Nanobody substitutions against a Desulfobulbales acylphosphatase

Target, acylphosphatase from Desulfobulbales: MSAQRMRALVHGQVQGVFFREHTRRQAHALDLRGWVRNRPDGTVETVFEGTPQSVSRMSSWLWLGSPMARVLRVETNEEVIGDLLPSGFEIRF

Starting nanobody (VHH): QVQLQESGGGLVQAGGSLRLSCAASGNTSGLNLMGWYRQAPGKEREFVAAIDRDGYAIYADSVKGRFTISRDNAKNTVYLQMNSLKPEDTAVYYCASLNRQYWGQGTQVTVSS

Predicted complex (target, then binder):
């Protein structure tokens, strides 16, 4: 199966609620590589790459997020895979 | 346009079970992530469970192991089986298409002790 890369922006009460750490845990469980960061506009941005099934499941999970998050909207865009992502999944600042 | 209609709510004793249904009608071709939210009096609406077109389900921690979400894509219907109900589960339950932002009118679930 070929890899798929997805970029997502998560809107809501999603910063200061351990969202990035839970995203990293979920990505590990789904064998995804990529990263997650807080944006200055209050959103969480994440890029994740792996099998299409794992990418789809991560995209769905982002609507739940961390236990204290209140997710209002998830925007997703598939990206062309060009540059390599780091191995594993990291929190960026 | 999509219309979502909930059914199956009612009054039940603690420890009991209910099965909610959500039928989607209209232009349903773009529906993917479907799920349930609930709102108790004086509280914010909270996520309960969701299921995507492929059957992958996600649950709030408060309902894991007690509630099961499922769907019948041929009937455009999503179900929420609620077992081991607690008074804390009392709320209006809303069906939603999360990716398309459609909401049903809600169905009342009341769990007496």
């Amino acid at each position: 199966m070929s890899a798929q890369r997805m970029r997502a922006l998560v809107h809501g009460q999603v910063q200061g609620v351990f969202f990035r750490e839970h995203t990293r845990r979920q990505a590990h469980a789904l064998d995804l590589r990529g990263w997650v960061r807080n944006r200055p506009d209050g959103t969480v941005e994440t890029v994740f790459e792996g099998t299409p099934q794992s990418v789809s499941r991560m995209s769905s999970w982002l609507w739940l997020g961390s236990p204290m998050a209140r997710v209002l909207r998830v925007e997703t865009n598939e990206e062309v895979i060009g540059d390599l992502l780091p191995s594993g999944f990291e929190i960026r600042f | 346009q999509v219309q979502l209609q909930e059914s199956g709510g009612g009054l039940v004793q603690a420890g009991g079970s209910l099965r909610l249904s959500c039928a989607a009608s209209g232009n349903t071709s773009g529906l993917n992530l479907m799920g349930w939210y609930r709102q108790a009096p004086g509280k914010e609406r909270e996520f309960v469970a969701a299921i995507d077109r492929d059957g992958y389900a996600i649950y709030a921690d408060s309902v894991k192991g007690r509630f099961t979400i499922s769907r019948d894509n041929a009937k455009n219907t999503v179900y929420l089986q609620m077992n081991s109900l607690k008074p804390e589960d009392t709320a209006v339950y809303y069906c939603a298409s999360l990716n398309r932002q459609y909401w049903g009118q809600g169905t009342q679930v009341t769990v007496s002790s």

The site is a mostly helical surface where the target's R57 and S60 adjoin its hydrophobic W61, W63 and L64. Initially, binder L33 (CDR1) rests on target S60 and W63, Y56 (CDR2) on R57 and S60, I58 (CDR2) on W61, and L98 (CDR3) on W63. In the binder's framework, F47 lies against target L64, and E44 forms a salt bridge with target R70.

All structures and outcomes here are computed predictions, untested by experiment. Numbering is sequential along each chain, without an antibody scheme. Each step makes substitutions in the parent sequence, the best design so far.

Step 1. Q: In the model, does A57P tighten or loosen the complex? A: It loosens it, and the parent stays. Binder A57, in CDR2, has no steady target contact, and the proline variant has no reliable pose, so contacts do not explain the loss.

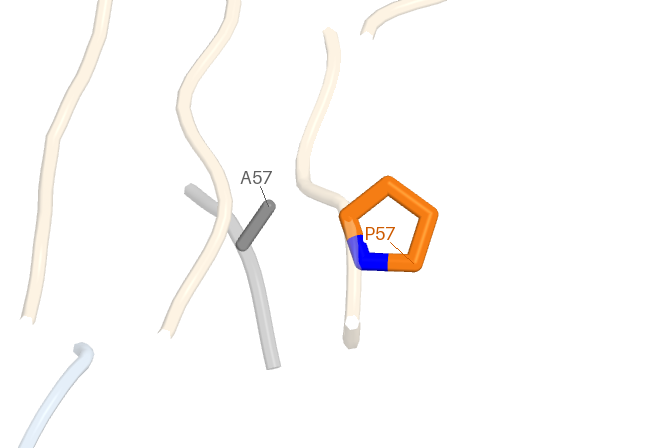
A57P is shown with no target residue near enough to draw; in close-ups, old side chains are gray, new ones orange and target residues blue. These views use one predicted model apiece and draw its polar contacts as dashes; the description keeps to bonds found in a majority of the models.

Step 2. Q: What is the best estimate of how L98D affects binding? A: It weakens it greatly, by this estimate, so the parent stays. The CDR3 leucine lies against target W63, while the aspartate variant cannot be placed with confidence. A short, charged side chain probably makes a poor substitute for leucine against that ring.

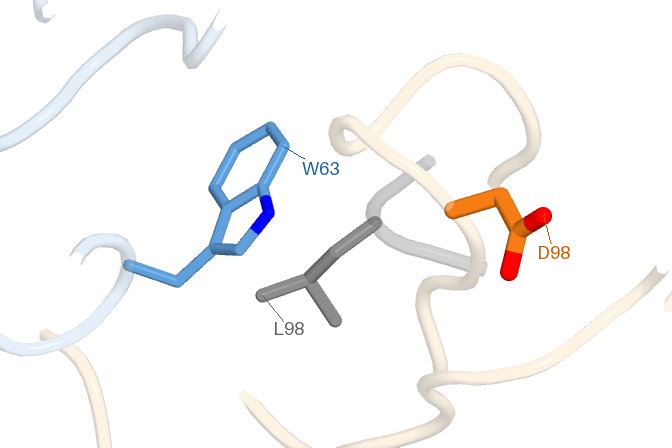
L98D is shown beside target W63.

Step 3. Q: Is Y59K+L98E predicted to improve on the parent? A: No, it is a large step backward and is dropped. Binder Y59 (CDR2) only grazes target L64, L98 covers target W63, and no trustworthy pose remains once both are charged. This echoes step 2, although the lysine may share the blame.

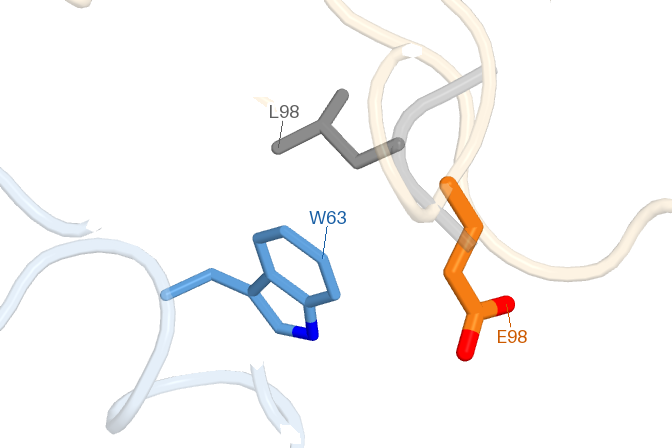
L98E is laid onto the parent's pose beside target W63.

Step 4. Q: Is predicted binding lost with Y56P+I58F? A: Yes, it declines sharply, and the parent stands. These CDR2 residues cover target R57, S60 and W61, and the variant has no dependable pose. Proline removes a broad aromatic surface and phenylalanine adds bulk, either of which could spoil the fit.

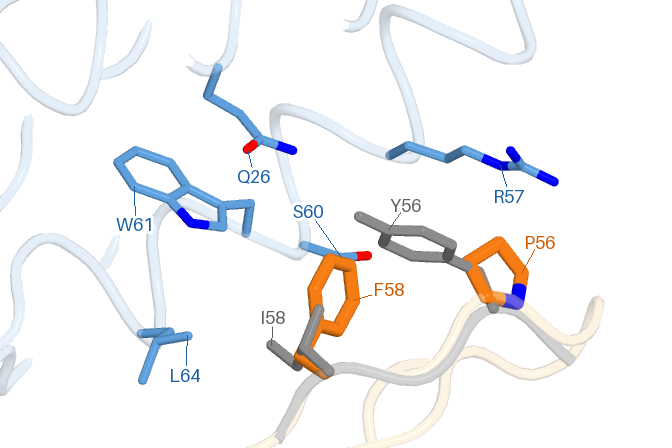
Y56P+I58F is laid onto the parent's pose near target Q26, R57, S60, W61 and L64.

Step 5. Q: Is Y56R+L98M a stronger or weaker predicted binder than the parent? A: Much weaker, so it is discarded. Binder Y56 lies on target R57 and S60, and L98 on target W63; with both replaced, the pose is uncertain. Arginine might be repelled by target R57, but its effect is not separable from the methionine's.

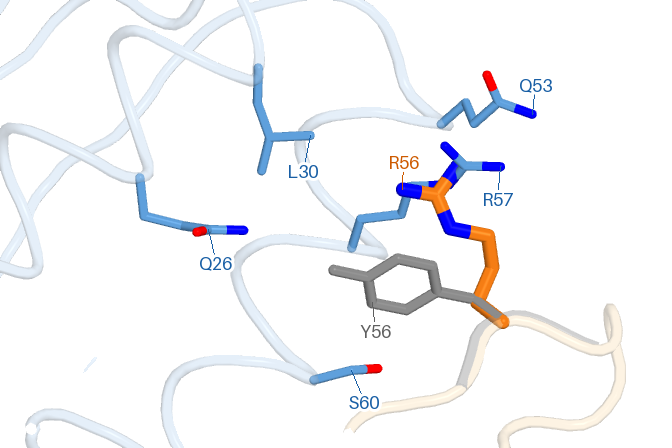
Y56R is laid onto the parent's pose near target Q26, L30, Q53, R57 and S60.

Step 6. Q: Is G30N+D52L+Q101N likely to hurt the modelled interaction? A: No, it should help greatly, and this becomes the parent. In CDR2, D52 only brushes target S56 and S60, whereas leucine packs against both and R57. Binder position 30 (CDR1) has no steady contact either way, and 101 (CDR3) loses its faint touch on target W63 and L72. Binder Y37 and F47 gain target W63, Y37 hydrogen-bonds to the target's V71 backbone, and Y56 leaves target S60. Better packing at 52 is a plausible cause, but no substitution is isolated.

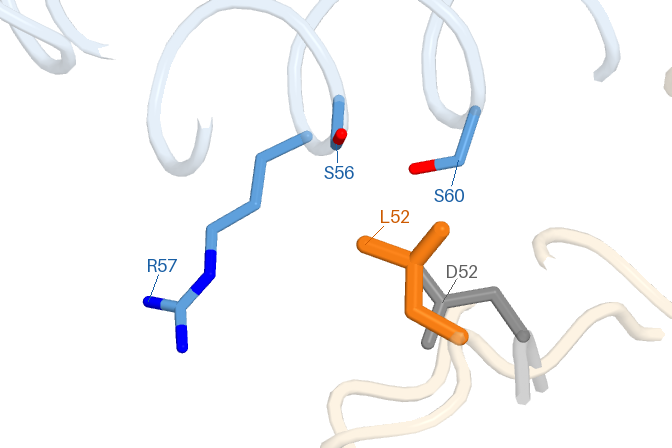
D52L is shown with target S56, R57 and S60.

Step 7. Q: Does L33V tighten or loosen the modelled complex? A: Neither; it is about unchanged, and the parent stays. Leucine contacts target S60, while valine, in a shifted pose, also reaches W63. Binder Y56 gains target Q26 and L30, and L98 gains target L64, but the new Y37 and F47 contacts from step 6 disappear. The gains and losses seem to cancel.

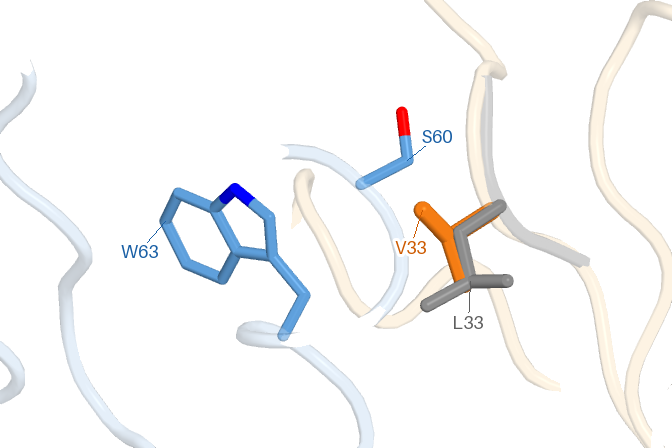
L33V is shown with target S60 and W63, the old binder laid onto the new pose.

Step 8. Q: Is L98M estimated to strengthen, weaken or preserve binding? A: It weakens it, by this estimate, and is not kept. Leucine rests on target W63, but flexible methionine finds no steady partner. The pose shifts: binder N32 and Y56 gain hydrogen bonds to target S60 and Q26 respectively, while L33 and Y37 lose contacts. Hydrophobicity alone appears insufficient at 98.

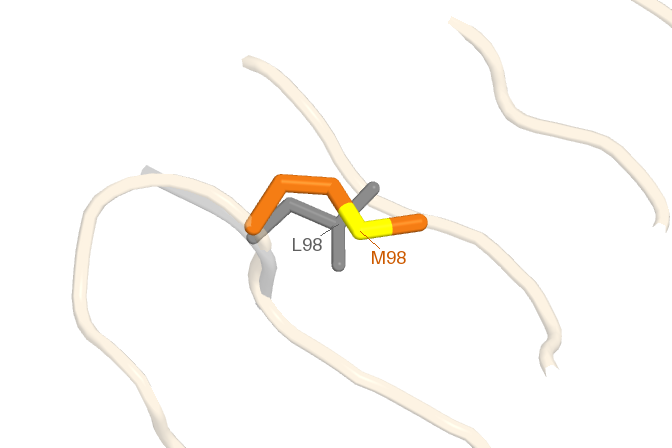
L98M is shown with the old binder laid onto the new pose and no target residue near enough to draw.

Step 9. Q: Is N30S+L33I a predicted improvement on the parent? A: No, it is a step backward, and the parent remains. Binder position 30 still has no steady contact, and 33 trades packing on target S60 for glancing contact with S60, W63 and L64. In the shifted pose, binder Y56 gains target Q26 and L30, and N99 gains target W63, which Y37 and F47 lose. Neither substitution can be singled out.

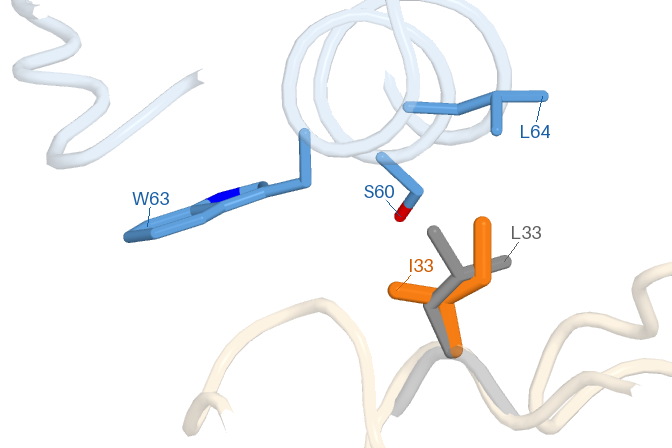
L33I is shown with target S60, W63 and L64, the old binder laid onto the new pose.

Step 10. Q: Is binding lost with L98I in the model? A: No, it is gained, giving a new parent. Binder position 98 moves from target W63 to L64 as the pose shifts, and N99 takes up W63. Binder Y56 hydrogen-bonds to target Q26 and packs against L30, while L33 leaves target S60 and Y37 loses its contacts. Similar shifts bring no gain in steps 7 to 9, so isoleucine's branched shape may suit this arrangement particularly well.

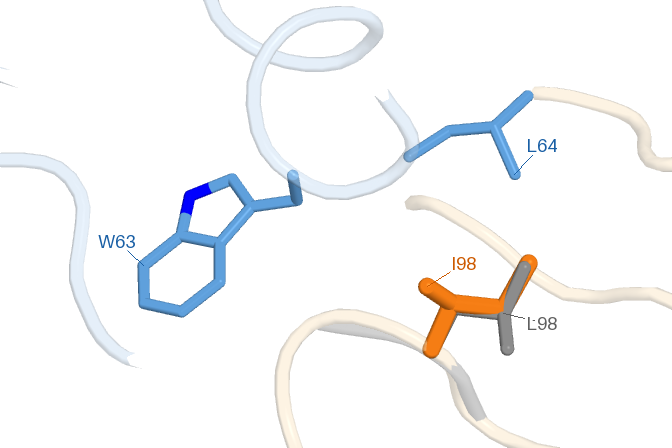
L98I is shown with target W63 and L64, the old binder laid onto the new pose.

Step 11. Q: Is L33D+I98L predicted to bind more strongly or more weakly than the parent? A: Far more weakly, so it is dropped. Binder position 33 exchanges packing on target W63 for a hydrogen bond to S60, and leucine at 98 contacts S60 as well as L64. The pose moves, breaking binder Y56's bond to target Q26. A charge near the hydrophobic patch may be costly, but undoing step 10 probably contributes.

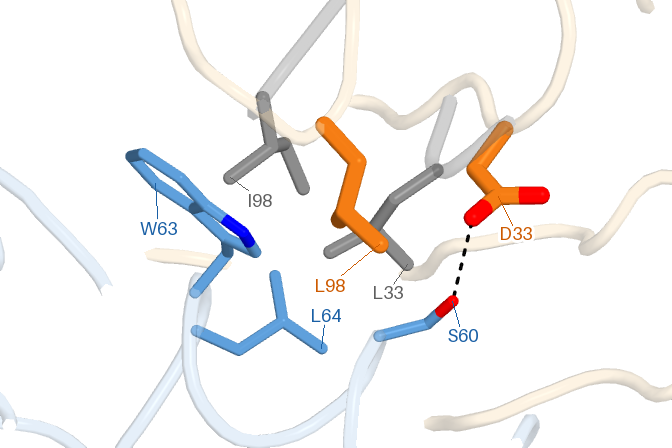
L33D+I98L is shown with target S60, W63 and L64.

Step 12. Q: Is L33W+Y56R+I58L expected to hurt the interaction? A: Yes, it likely hurts badly, and the parent stays. Binder L33 contacts target W63, Y56 contacts Q26, L30 and R57, and I58 contacts L64. The variant has no convincing pose. Crowding from tryptophan, loss of the tyrosine or reshaping at 58 could each be responsible.

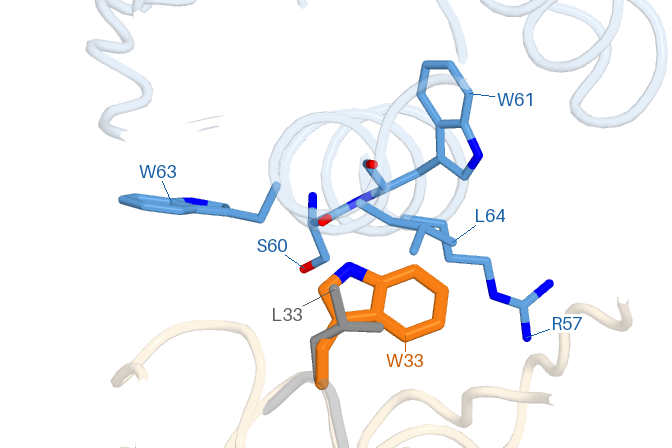
L33W is laid onto the parent's pose near target R57, S60, W61, W63 and L64.

Step 13. Q: Does L52T+I98L tighten or loosen the computed complex? A: It loosens it greatly and is set aside. Binder L52 lies against target R57 and S60, and I98 against L64; the variant cannot be placed reliably. Smaller, more polar threonine may fill the space poorly, on top of the cost of reversing step 10.

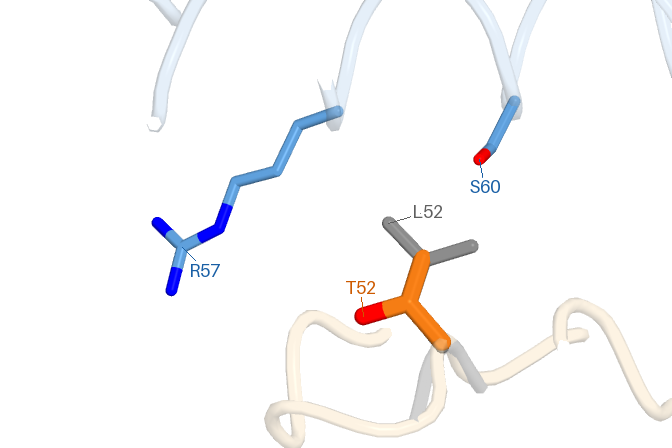
L52T is laid onto the parent's pose beside target R57 and S60.

Step 14. Q: By the best estimate, what does A57P+N99E do to binding? A: It strengthens it, and both are carried forward. Binder position 57 still has no steady contact, and glutamate at 99 (CDR3) rests on target W63 as asparagine does. Binder I58 gains target W61, framework D61 forms a salt bridge with target R25, and L33 loses its packing on target W63. Proline alone is unfavorable in step 1, but in a different parent, so the credit cannot be assigned.

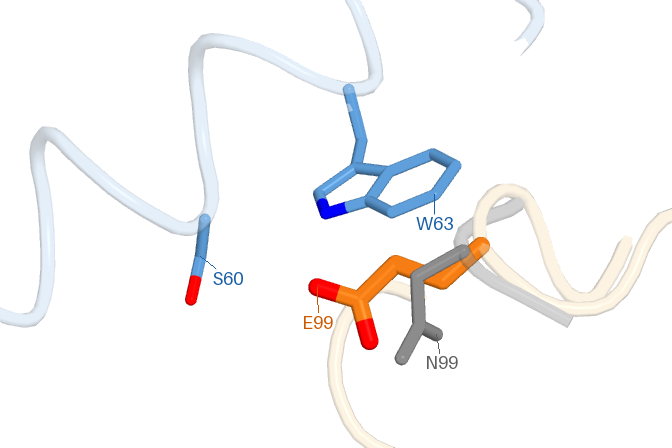
N99E is shown with target S60 and W63.

Step 15. Q: Is L52I predicted to be an improvement on the parent? A: Yes, and it becomes the new parent. Both side chains lie against target R57 and S60, so the contacts do not explain the gain. Isoleucine's branch near the backbone may give a snugger fit.

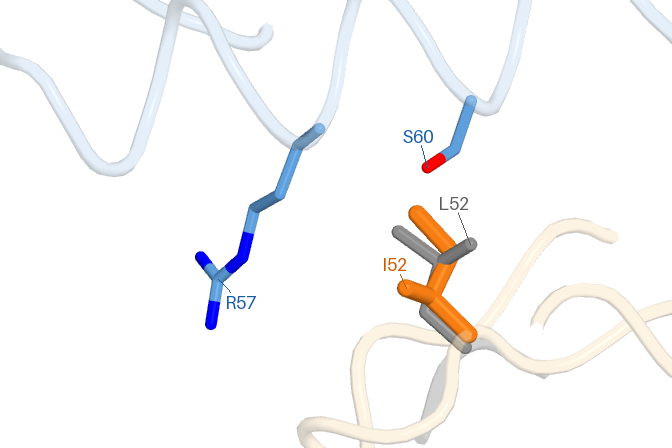
L52I is shown with target R57 and S60.

Step 16. Q: Is modelled binding lost with I52N? A: Yes, it declines, and isoleucine stays. Its packing on target R57 and S60 gives way to asparagine's light touch on S56, R57 and S60. Binder N32 loses its hydrogen bond to target S60, and D61 its salt bridge to target R25, although L33 gains target S60 and E44 pairs with target R70. This single change suggests that 52 needs nonpolar bulk.

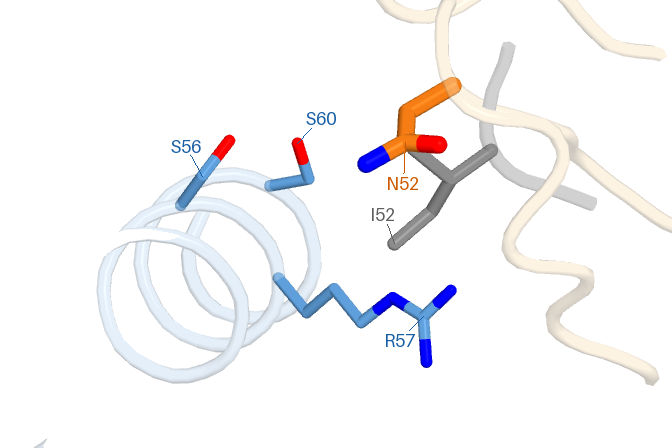
I52N is shown with target S56, R57 and S60.

Step 17. Q: Is D54E+I58V a stronger or weaker binder in the model? A: Much weaker, so the parent holds. In CDR2, glutamate keeps aspartate's salt bridge to target R57, and valine still contacts target W61 and L64. However, binder I52 loses its packing and D61 its salt bridge to target R25. A longer acid, a shorter hydrophobic side chain or both may disturb how the loop sits.

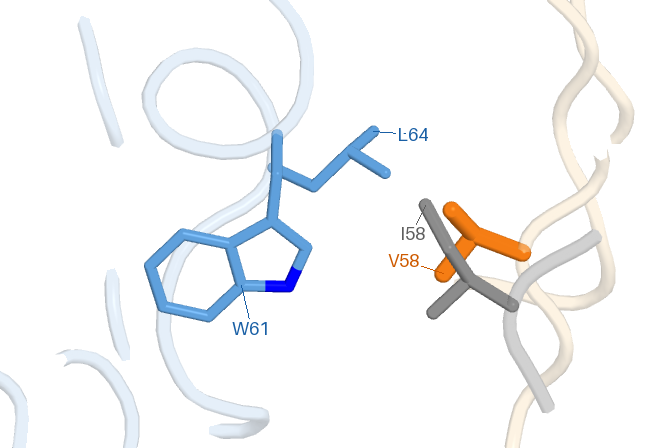
I58V is shown with target W61 and L64.

Step 18. Q: Is Y56N+I58T+I98L likely to hurt predicted binding? A: Yes, severely, and it is not retained. Binder Y56 engages target Q26, L30 and R57, I58 covers target W61 and L64, and I98 now only skims target W63 and L64. No reliable pose emerges. Smaller polar residues in CDR2 probably sacrifice packing, though the reversal at 98 confounds this.

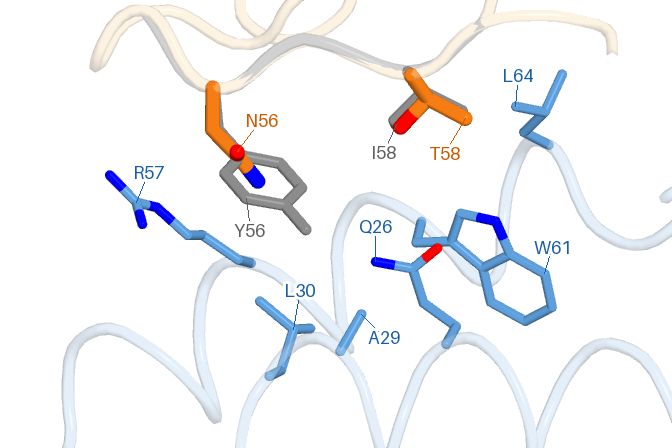
Y56N+I58T is laid onto the parent's pose near target Q26, A29, L30, R57, W61 and L64.

Step 19. Q: In the model, does L33I tighten or loosen the complex? A: Neither; it is essentially unchanged, and the parent stays. Leucine grazes target S60, W63 and L64, and isoleucine only S60 and L64. With so little contact, the exact shape at 33 seems to matter little.

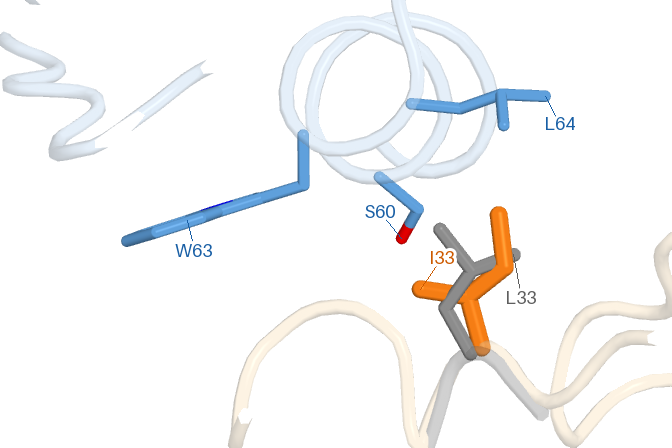
L33I is shown with target S60, W63 and L64.

The best design overall comes from step 15. It carries G30N+D52I+A57P+L98I+N99E+Q101N, has a confidently modelled interface and is predicted to bind far better than the start.

Final nanobody: QVQLQESGGGLVQAGGSLRLSCAASGNTSNLNLMGWYRQAPGKEREFVAAIIRDGYPIYADSVKGRFTISRDNAKNTVYLQMNSLKPEDTAVYYCASIERNYWGQGTQVTVSS

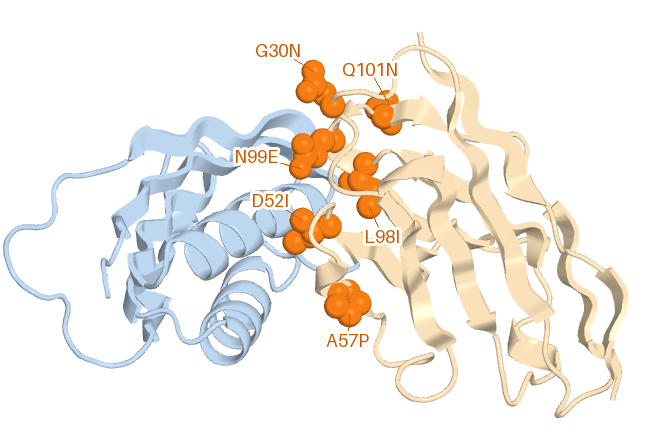
The final complex is shown with the target pale blue, the binder pale orange and side chains that differ from the start as orange spheres.

The predictions favor an interface led by the binder's CDR2: nonpolar isoleucine at 52 against target R57 and S60, aspartate at 54 paired with R57, tyrosine at 56 bonded to Q26 and lying on L30 and R57, and isoleucine at 58 over W61 and L64. Positions 54, 56 and 58 are only changed in combinations, so their individual needs are less certain. Support comes from binder N32 on target S60, F47 on target L64, D61 on target R25 and E99 on target W63. Isoleucine is preferred at binder position 98 despite its light final contact, and 33 tolerates leucine, valine or isoleucine in the parents tested.

The predictions disfavor polar residues at binder position 52, acids or methionine at 98, and combinations that replace Y56 or I58 or put aspartate or tryptophan at 33. Binder R45 and K64 remain near like charges, target R70 and R25 respectively, and no step tests relieving them.